Target, L-rhamnose-binding lectin ELEL-1-like from Branchiostoma (possibly a single domain of it): MKTFVVLAFVLAAFFAPSEQLNIVTCEHRTMVLTCGAEEEMVVVAANYGRTSSSPCGGPIQNLRCYAGNSLRIVRNDCNGKSACRVTASNAVFGDPCVGTFKYLEVSYYCRRPL

Starting binder, a 121-residue nanobody (VHH): QVQLVESGGGLVQPGGSLRLSCAASGITSSIIFMGWYRQAPGKQRELVARSYNDGNIRYADSVKGRFTISRDNDKSTVYLQMNSLKPEDTAVYYCNIRELDDDSDDLTDSWGQGTQVTVSS

Structure prediction before any mutation:
Amino acid sequence: MKTFVVLAFVLAAFFAPSEQLNIVTCEHRTMVLTCGAEEEMVVVAANYGRTSSSPCGGPIQNLRCYAGNSLRIVRNDCNGKSACRVTASNAVFGDPCVGTFKYLEVSYYCRRPL
Amino acid sequence: QVQLVESGGGLVQPGGSLRLSCAASGITSSIIFMGWYRQAPGKQRELVARSYNDGNIRYADSVKGRFTISRDNDKSTVYLQMNSLKPEDTAVYYCNIRELDDDSDDLTDSWGQGTQVTVSS
Repeated sequence: MKTFVVLAFVLAAFFAPSEQLNIVTCEHRTMVLTCGAEEEMVVVAANYGRTSSSPCGGPIQNLRCYAGNSLRIVRNDCNGKSACRVTASNAVFGDPCVGTFKYLEVSYYCRRPL
Repeated sequence: QVQLVESGGGLVQPGGSLRLSCAASGITSSIIFMGWYRQAPGKQRELVARSYNDGNIRYADSVKGRFTISRDNDKSTVYLQMNSLKPEDTAVYYCNIRELDDDSDDLTDSWGQGTQVTVSS
């Protein structure tokens, strides 16, 4: 038990970021993700849609709104860069839930490249 | 032209505290973040703390729980409260700002001249 727990923490620390950043950007706005100039970002989660009533206001008809391509799109645009911009729009992600005002939520961290 | 003026460095005993300040002027673009880096002799400059305008805060692992970054109400001054100082915190501390020019999408990094922090008995 103790040895297994120690190994799990070491492996997690090796691959886990020291700090994970979370950013939300409302539909029709552009998200700005940035690290320091010496760093690159690693996107770990993304969703364009709505899973909570709290962000951004607007009409809400669906709280199970997910664009399944979100992580792929954001990774393609942002991974390995020190900064990137992603527009939170149906044009970029498709419309996963017509009639619900959506937002883009991204989790990422910054690391020095090898 | 952005100008960054640092203050608050000095000599302090182990276990002591210092508060660094960085006053920014001449900012005409959108601030993405303000922060602190440090560089000890013979080492690379490393991140200490960064405060993003979106509310995210990042610390180096070596300073978590001991250092706190904050900004004033006008967001033109960034502070670094350094508590429980150790000899390994000895370095020149630099203020840093990253700006985004909304018209050109250019990113600009600005740096202060640095302030010395020495932790020694």

The target site combined strand residues, including Leu21 to Ile23, Val32, Thr34, Ala83 and Arg85, with loop residues such as Glu19, the stretch from Cys35 to Glu39, and Ser82. The starting nanobody reached it with all three CDRs and with framework residues Tyr37 and Arg45. Numbering is sequential along each chain and follows no antibody scheme.

Every structure and every effect on binding described here was predicted computationally, not measured. Each variant was built on, and compared with, the best design up to that point, called the template.

## Variant 1: Y52V+D105S

Y52V+D105S ranked higher than the starting design and became the template. In CDR2, Tyr52 had rested against target Leu21 and Thr34 and hydrogen bonded to the Thr34 backbone, whereas the smaller valine kept only nonpolar contact with Thr34. In CDR3, Ser105 replaced a salt bridge to target Arg85 with a hydrogen bond. Target Glu38 also changed partners, leaving binder Tyr37 and Arg50 for Arg45. These contacts do not clearly explain the gain.

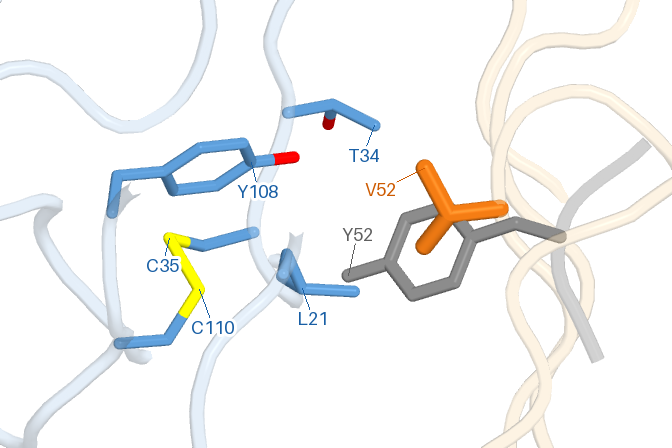
Y52V near target Leu21 and Thr34, with the old side chain in gray, the new one in orange and target residues in blue. Each close-up shows one of several predicted models, with close polar atoms joined by dashes; a bond that most other predictions lack is treated as absent in the text.

## Variant 2: R58I+R98S+L100Y

This combination scored far below the template, and no reliable complex emerged. Arg98 in CDR3 had hydrogen bonded to target Thr34, Ser82 and the Cys35 backbone, a span that serine is probably too short to cover. Arg58 in CDR2 had bonded to the backbone of target Gln20, which an isoleucine side chain cannot do. Leu100 in CDR3 had lain against target Val32 and Arg85. Any of the three substitutions could have contributed.

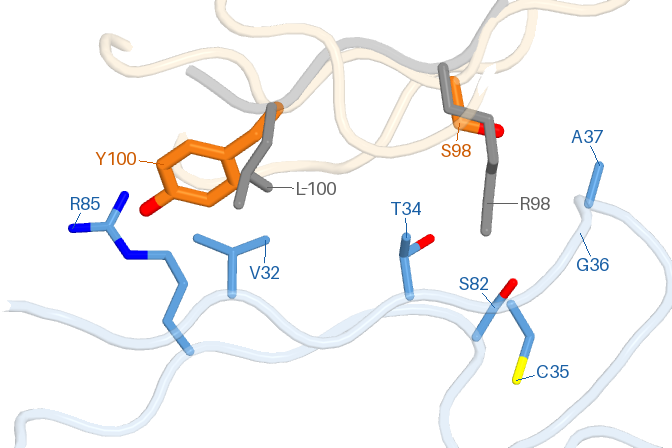
R98S and L100Y laid onto the template's pose, near target Val32, Thr34, Ser82 and Arg85.

## Variant 3: I32R+F33N+D101E

Together, I32R+F33N+D101E were predicted to be deleterious. In CDR1, Arg32 retained isoleucine's contacts with target Val32 and Thr34, and in CDR3, Glu101 preserved a backbone hydrogen bond to target Arg85. The clearest change was at CDR1 position 33, where phenylalanine had covered target Thr34, Cys35 and Gly36. Asparagine instead hydrogen bonded to Thr34 and the Cys35 backbone, while binder Arg98 lost its own bond to Thr34. The new polar contacts may not have repaid the loss of the ring.

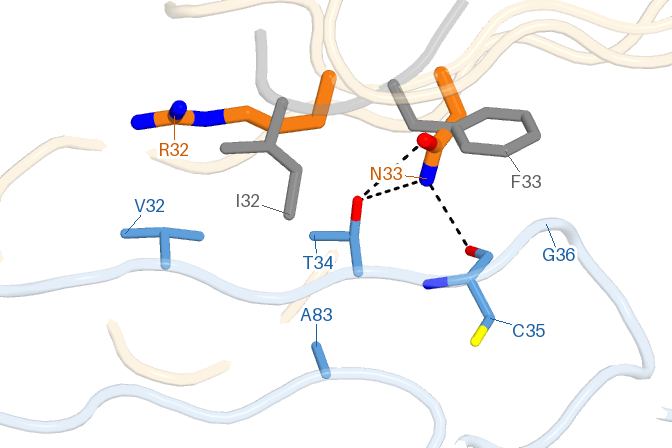
F33N and I32R beside target Val32, Thr34, Cys35 and Gly36.

## Variant 4: F33Y+N56K

F33Y+N56K ranked much lower, with the binder's placement left uncertain. Tyrosine added a hydroxyl to the ring that had lain over target Thr34 to Gly36. Lysine put a long, charged chain in place of CDR2 Asn56, which had touched target Leu21 and hydrogen bonded to the Asn22 backbone. Either might have fitted poorly so close to the target's main chain.

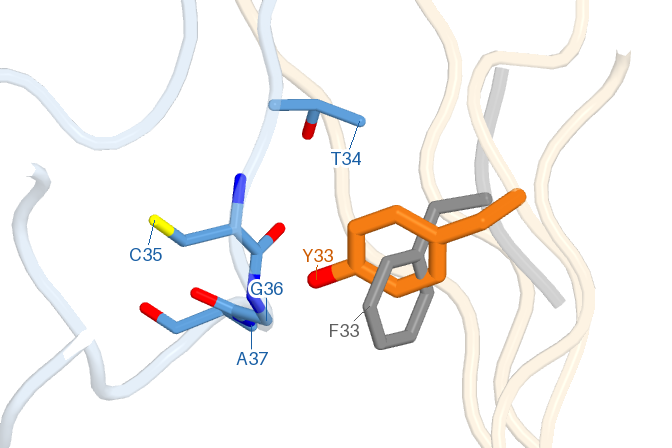
F33Y laid onto the template's pose, next to target Thr34 through Ala37.

## Variant 5: V52Y+R98E+S105G

These three substitutions were expected to hurt badly, and they yielded no trustworthy pose. V52Y restored the original tyrosine, while glycine removed the Ser105 hydroxyl that had bonded to target Arg85. R98E was the likeliest cause, since it swapped a hydrogen bond donor for an acceptor facing the backbone of target Cys35 and Ser82, though it was not tested alone.

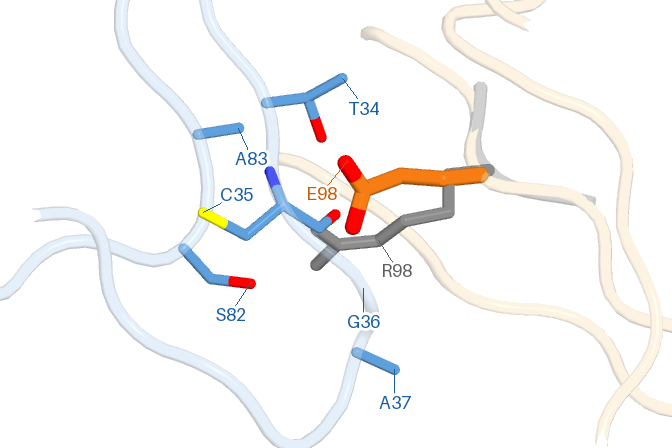
R98E laid onto the template's pose, among target Thr34, Cys35, Ala37 and Ser82.

## Variant 6: I32L+V52Y+I57T

I32L+V52Y+I57T scored above the template and replaced it. Tyr52 recovered its contact with target Leu21 and its hydrogen bond to the Thr34 backbone. Leu32 met target Val32 and Thr34 just as isoleucine had, and Thr57 in CDR2 only grazed target Leu21. Elsewhere, binder Tyr37 re-engaged target Glu38, and binder Asp54 settled against target Ile23. The returning tyrosine was a plausible contributor, but the credit could not be divided.

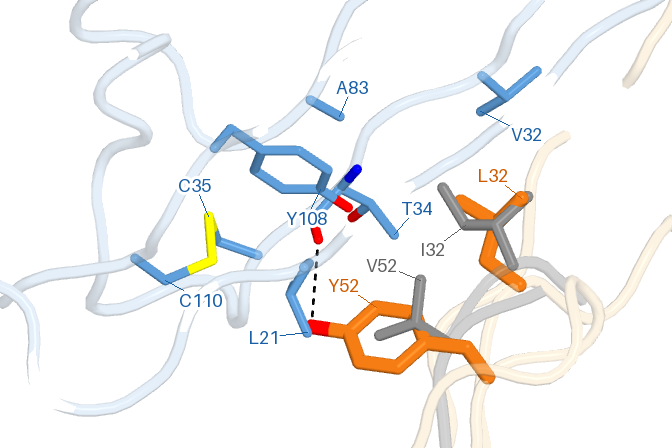
V52Y and I32L with target Leu21, Val32 and Thr34.

## Variant 7: L32D+R50W

This pair was predicted to be strongly deleterious. Asp32 made no lasting contact where leucine had met target Val32 and Thr34. In CDR2, Trp50 leaned on target Gly36 but gave up arginine's salt bridge to Glu39, and binder Phe33 came away from target Cys35 and Gly36. An acid was probably a poor match for the nonpolar patch, and the bulky indole may have displaced Phe33.

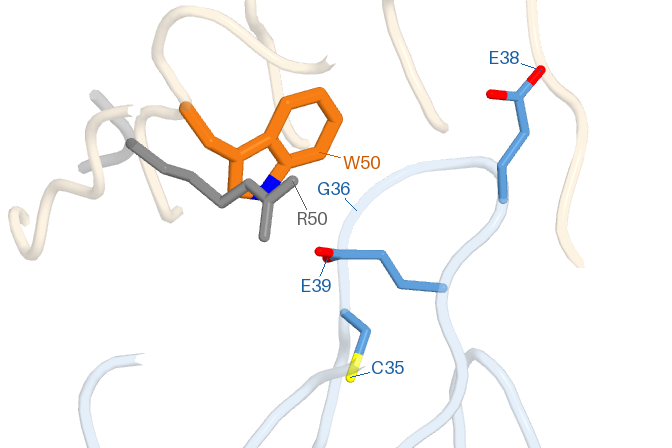
R50W beside target Gly36, Glu38 and Glu39.

## Variant 8: N56I

N56I alone ranked far lower than the template, and the complex could no longer be modelled with confidence. Isoleucine could in principle have matched asparagine's contact with target Leu21, but its side chain cannot hydrogen bond to the Asn22 backbone. This suggested that the polar bond mattered more here than added hydrophobicity.

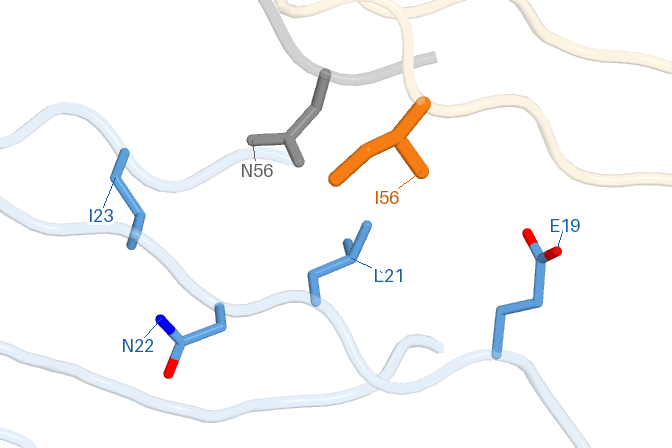
N56I near target Leu21, Asn22 and Ile23.

## Variant 9: L107I

L107I was predicted to be beneficial and was carried forward in the new template. This CDR3 residue sat against target Ala83 both before and after, so the contacts did not explain the improvement. Branching closer to the backbone may have suited the small alanine or steadied the loop.

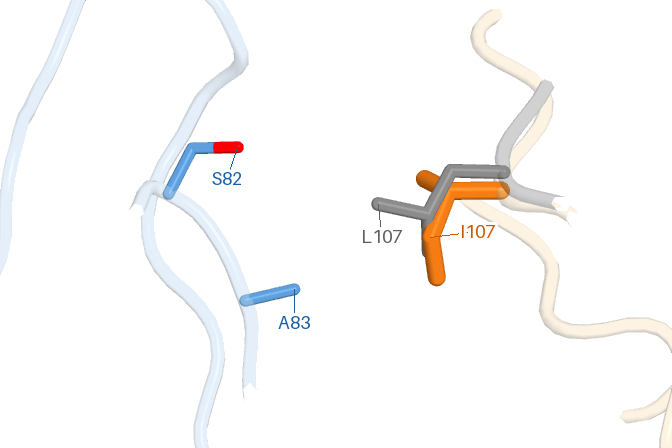
L107I next to target Ser82 and Ala83.

## Variant 10: R58K+S105Y

With R58K+S105Y, the design scored well below the template. Lys58 kept the salt bridge to target Glu39 and bonded to the Cys110 backbone, but lost arginine's contact with Glu19. Tyr105 lay against target Arg85, which serine had by then only brushed. So large a drop was not obvious from these contacts, and keeping the positive charge did not protect the variant.

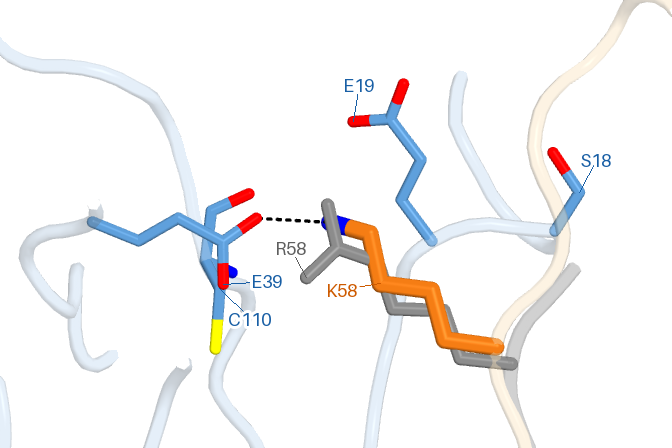
R58K with target Glu19, Glu39 and Cys110.

## Variant 11: R98T

On its own, R98T was expected to hurt severely. Threonine held no persistent contact with the target, so arginine's hydrogen bonds to target Thr34, Cys35 and Ser82 disappeared. The binder shifted, separating its Leu32 from target Val32, its Phe33 from Gly36, and breaking its Tyr37 bond to Glu38. Arg98 therefore appeared to position the surrounding interface as well as make bonds of its own.

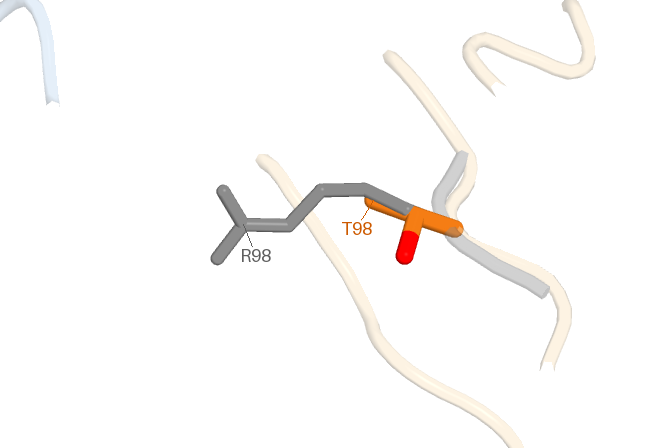
R98T with the template laid onto the new pose, where no target residue was close enough to draw.

## Variant 12: R50Y+D54Y+L100I

R50Y+D54Y+L100I ranked far beneath the template. Tyr50 lost the salt bridge to target Glu39 and only skimmed that residue and Cys110. Tyr54 in CDR2 kept aspartate's contact with target Ile23, and Ile100 stayed on target Val32 while also reaching Arg85. Target Thr34, however, lost its contact with binder Phe33 and its bond to binder Tyr52. As in variant 7, an aromatic residue at position 50 coincided with a disturbed central patch, though other substitutions were present both times.

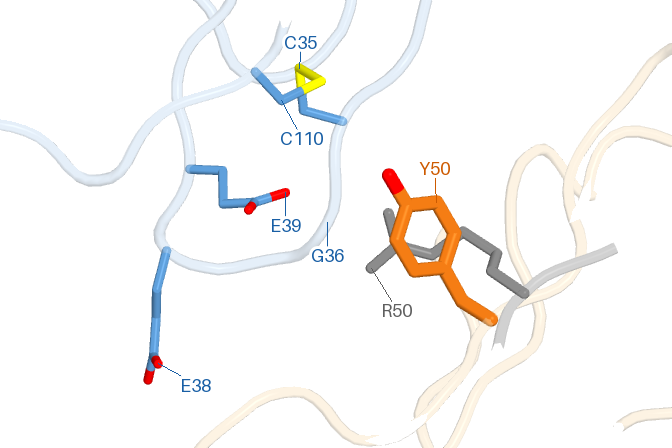
R50Y near target Gly36, Glu39 and Cys110.

## Variant 13: L32I+R98D

The prediction for L32I+R98D was strongly deleterious. The binder adopted a different pose, in which Ile32 touched target Tyr109 instead of Val32 and Thr34, and Asp98 bonded to target Tyr109 and formed a salt bridge with Arg111. Isoleucine had occupied position 32 in earlier templates without this effect, which pointed to the loss of Arg98 as the probable cause.

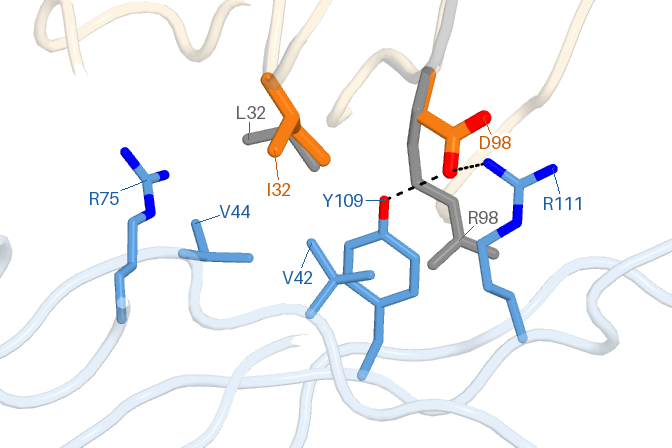
R98D and L32I near target Tyr109 and Arg111, with the template laid onto the new pose.

## Variant 14: Y52L+Y59R

Y52L+Y59R scored far below the template and gave no dependable binding geometry. Leucine lacked the hydroxyl for tyrosine's bond to the target Thr34 backbone, while Arg59 replaced a CDR2 tyrosine that had only lightly touched target Glu19. Because valine had been tolerated at position 52, the missing bond was an incomplete explanation. Leucine's shape or the new arginine may have mattered too.

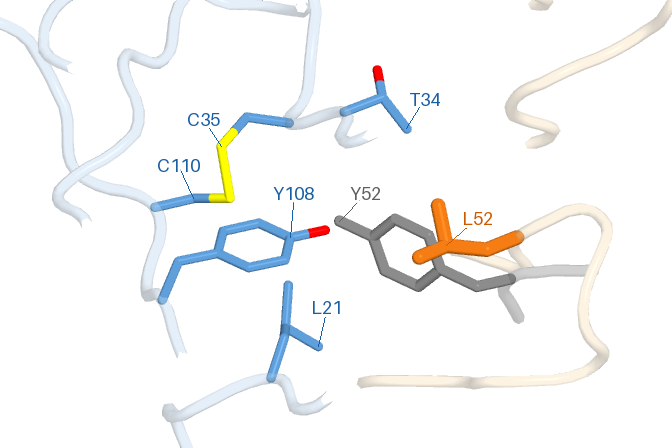
Y52L beside target Leu21, Thr34 and Tyr108.

## Variant 15: N56D

N56D was predicted to be highly deleterious, with no well-defined complex. Aspartate has almost the same shape as asparagine, but it is charged and cannot donate a side-chain hydrogen bond. Along with the isoleucine and lysine variants, this suggested that the spot beside target Leu21 and the Asn22 backbone called for a short, neutral donor.

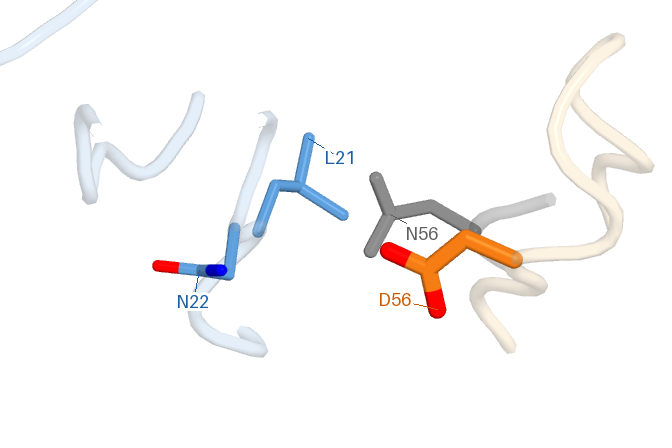
N56D laid onto the template's pose, next to target Leu21 and Asn22.

## Variant 16: F33T

F33T by itself ranked much lower. Threonine made only marginal contact with target Thr34, where phenylalanine had spanned Thr34, Cys35 and Gly36. Binder Tyr52 also lost its bond to the Thr34 backbone, and binder Tyr37 let go of target Glu38. The broad ring probably covered this stretch and supported its neighbors in a way that smaller side chains could not.

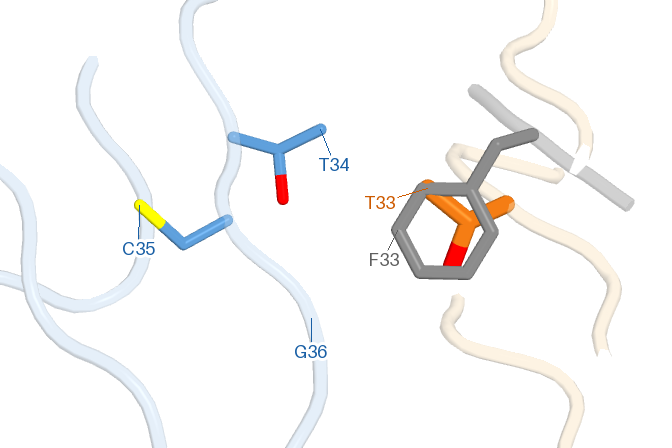
F33T beside target Thr34, Cys35 and Gly36.

## The best design and the target's preferences

Variant 9 was the best overall. It carried I32L+I57T+D105S+L107I, ranked far higher than the starting nanobody and had a confidently predicted interface.

Final sequence: QVQLVESGGGLVQPGGSLRLSCAASGITSSILFMGWYRQAPGKQRELVARSYNDGNTRYADSVKGRFTISRDNDKSTVYLQMNSLKPEDTAVYYCNIRELDDDSSDITDSWGQGTQVTVSS

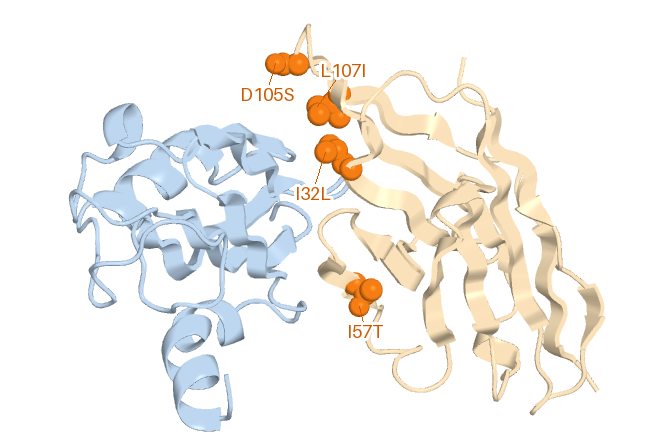
The whole final complex, with the target in pale blue, the binder in pale orange and side chains that differ from the start as orange spheres.

The predictions favored three binder residues most clearly, each supported by single substitutions. Arg98 supplied a long hydrogen bond donor to target Thr34, Cys35 and Ser82. Asn56 offered a small neutral amide to the target Asn22 backbone, and Phe33 laid a flat nonpolar ring over target Thr34 to Gly36.

Around them, the preferred design had Leu32 and Leu100 against target Val32, Tyr52 across target Leu21 and Thr34, and Arg50 and Arg58 paired with target Glu39. The evidence for these was weaker, because they were only changed in combinations. Isoleucine was favored over leucine at binder position 107, facing target Ala83, and a salt bridge from position 105 to target Arg85 appeared dispensable.

The predictions argued against short or acidic side chains at binder position 98, hydrophobic or charged ones at 56, and small polar ones at 33. More tentatively, they disfavored an acid at 32 and aromatic rings at 50. They favored keeping the central hydrogen bonds and Phe33 intact while making modest substitutions around them.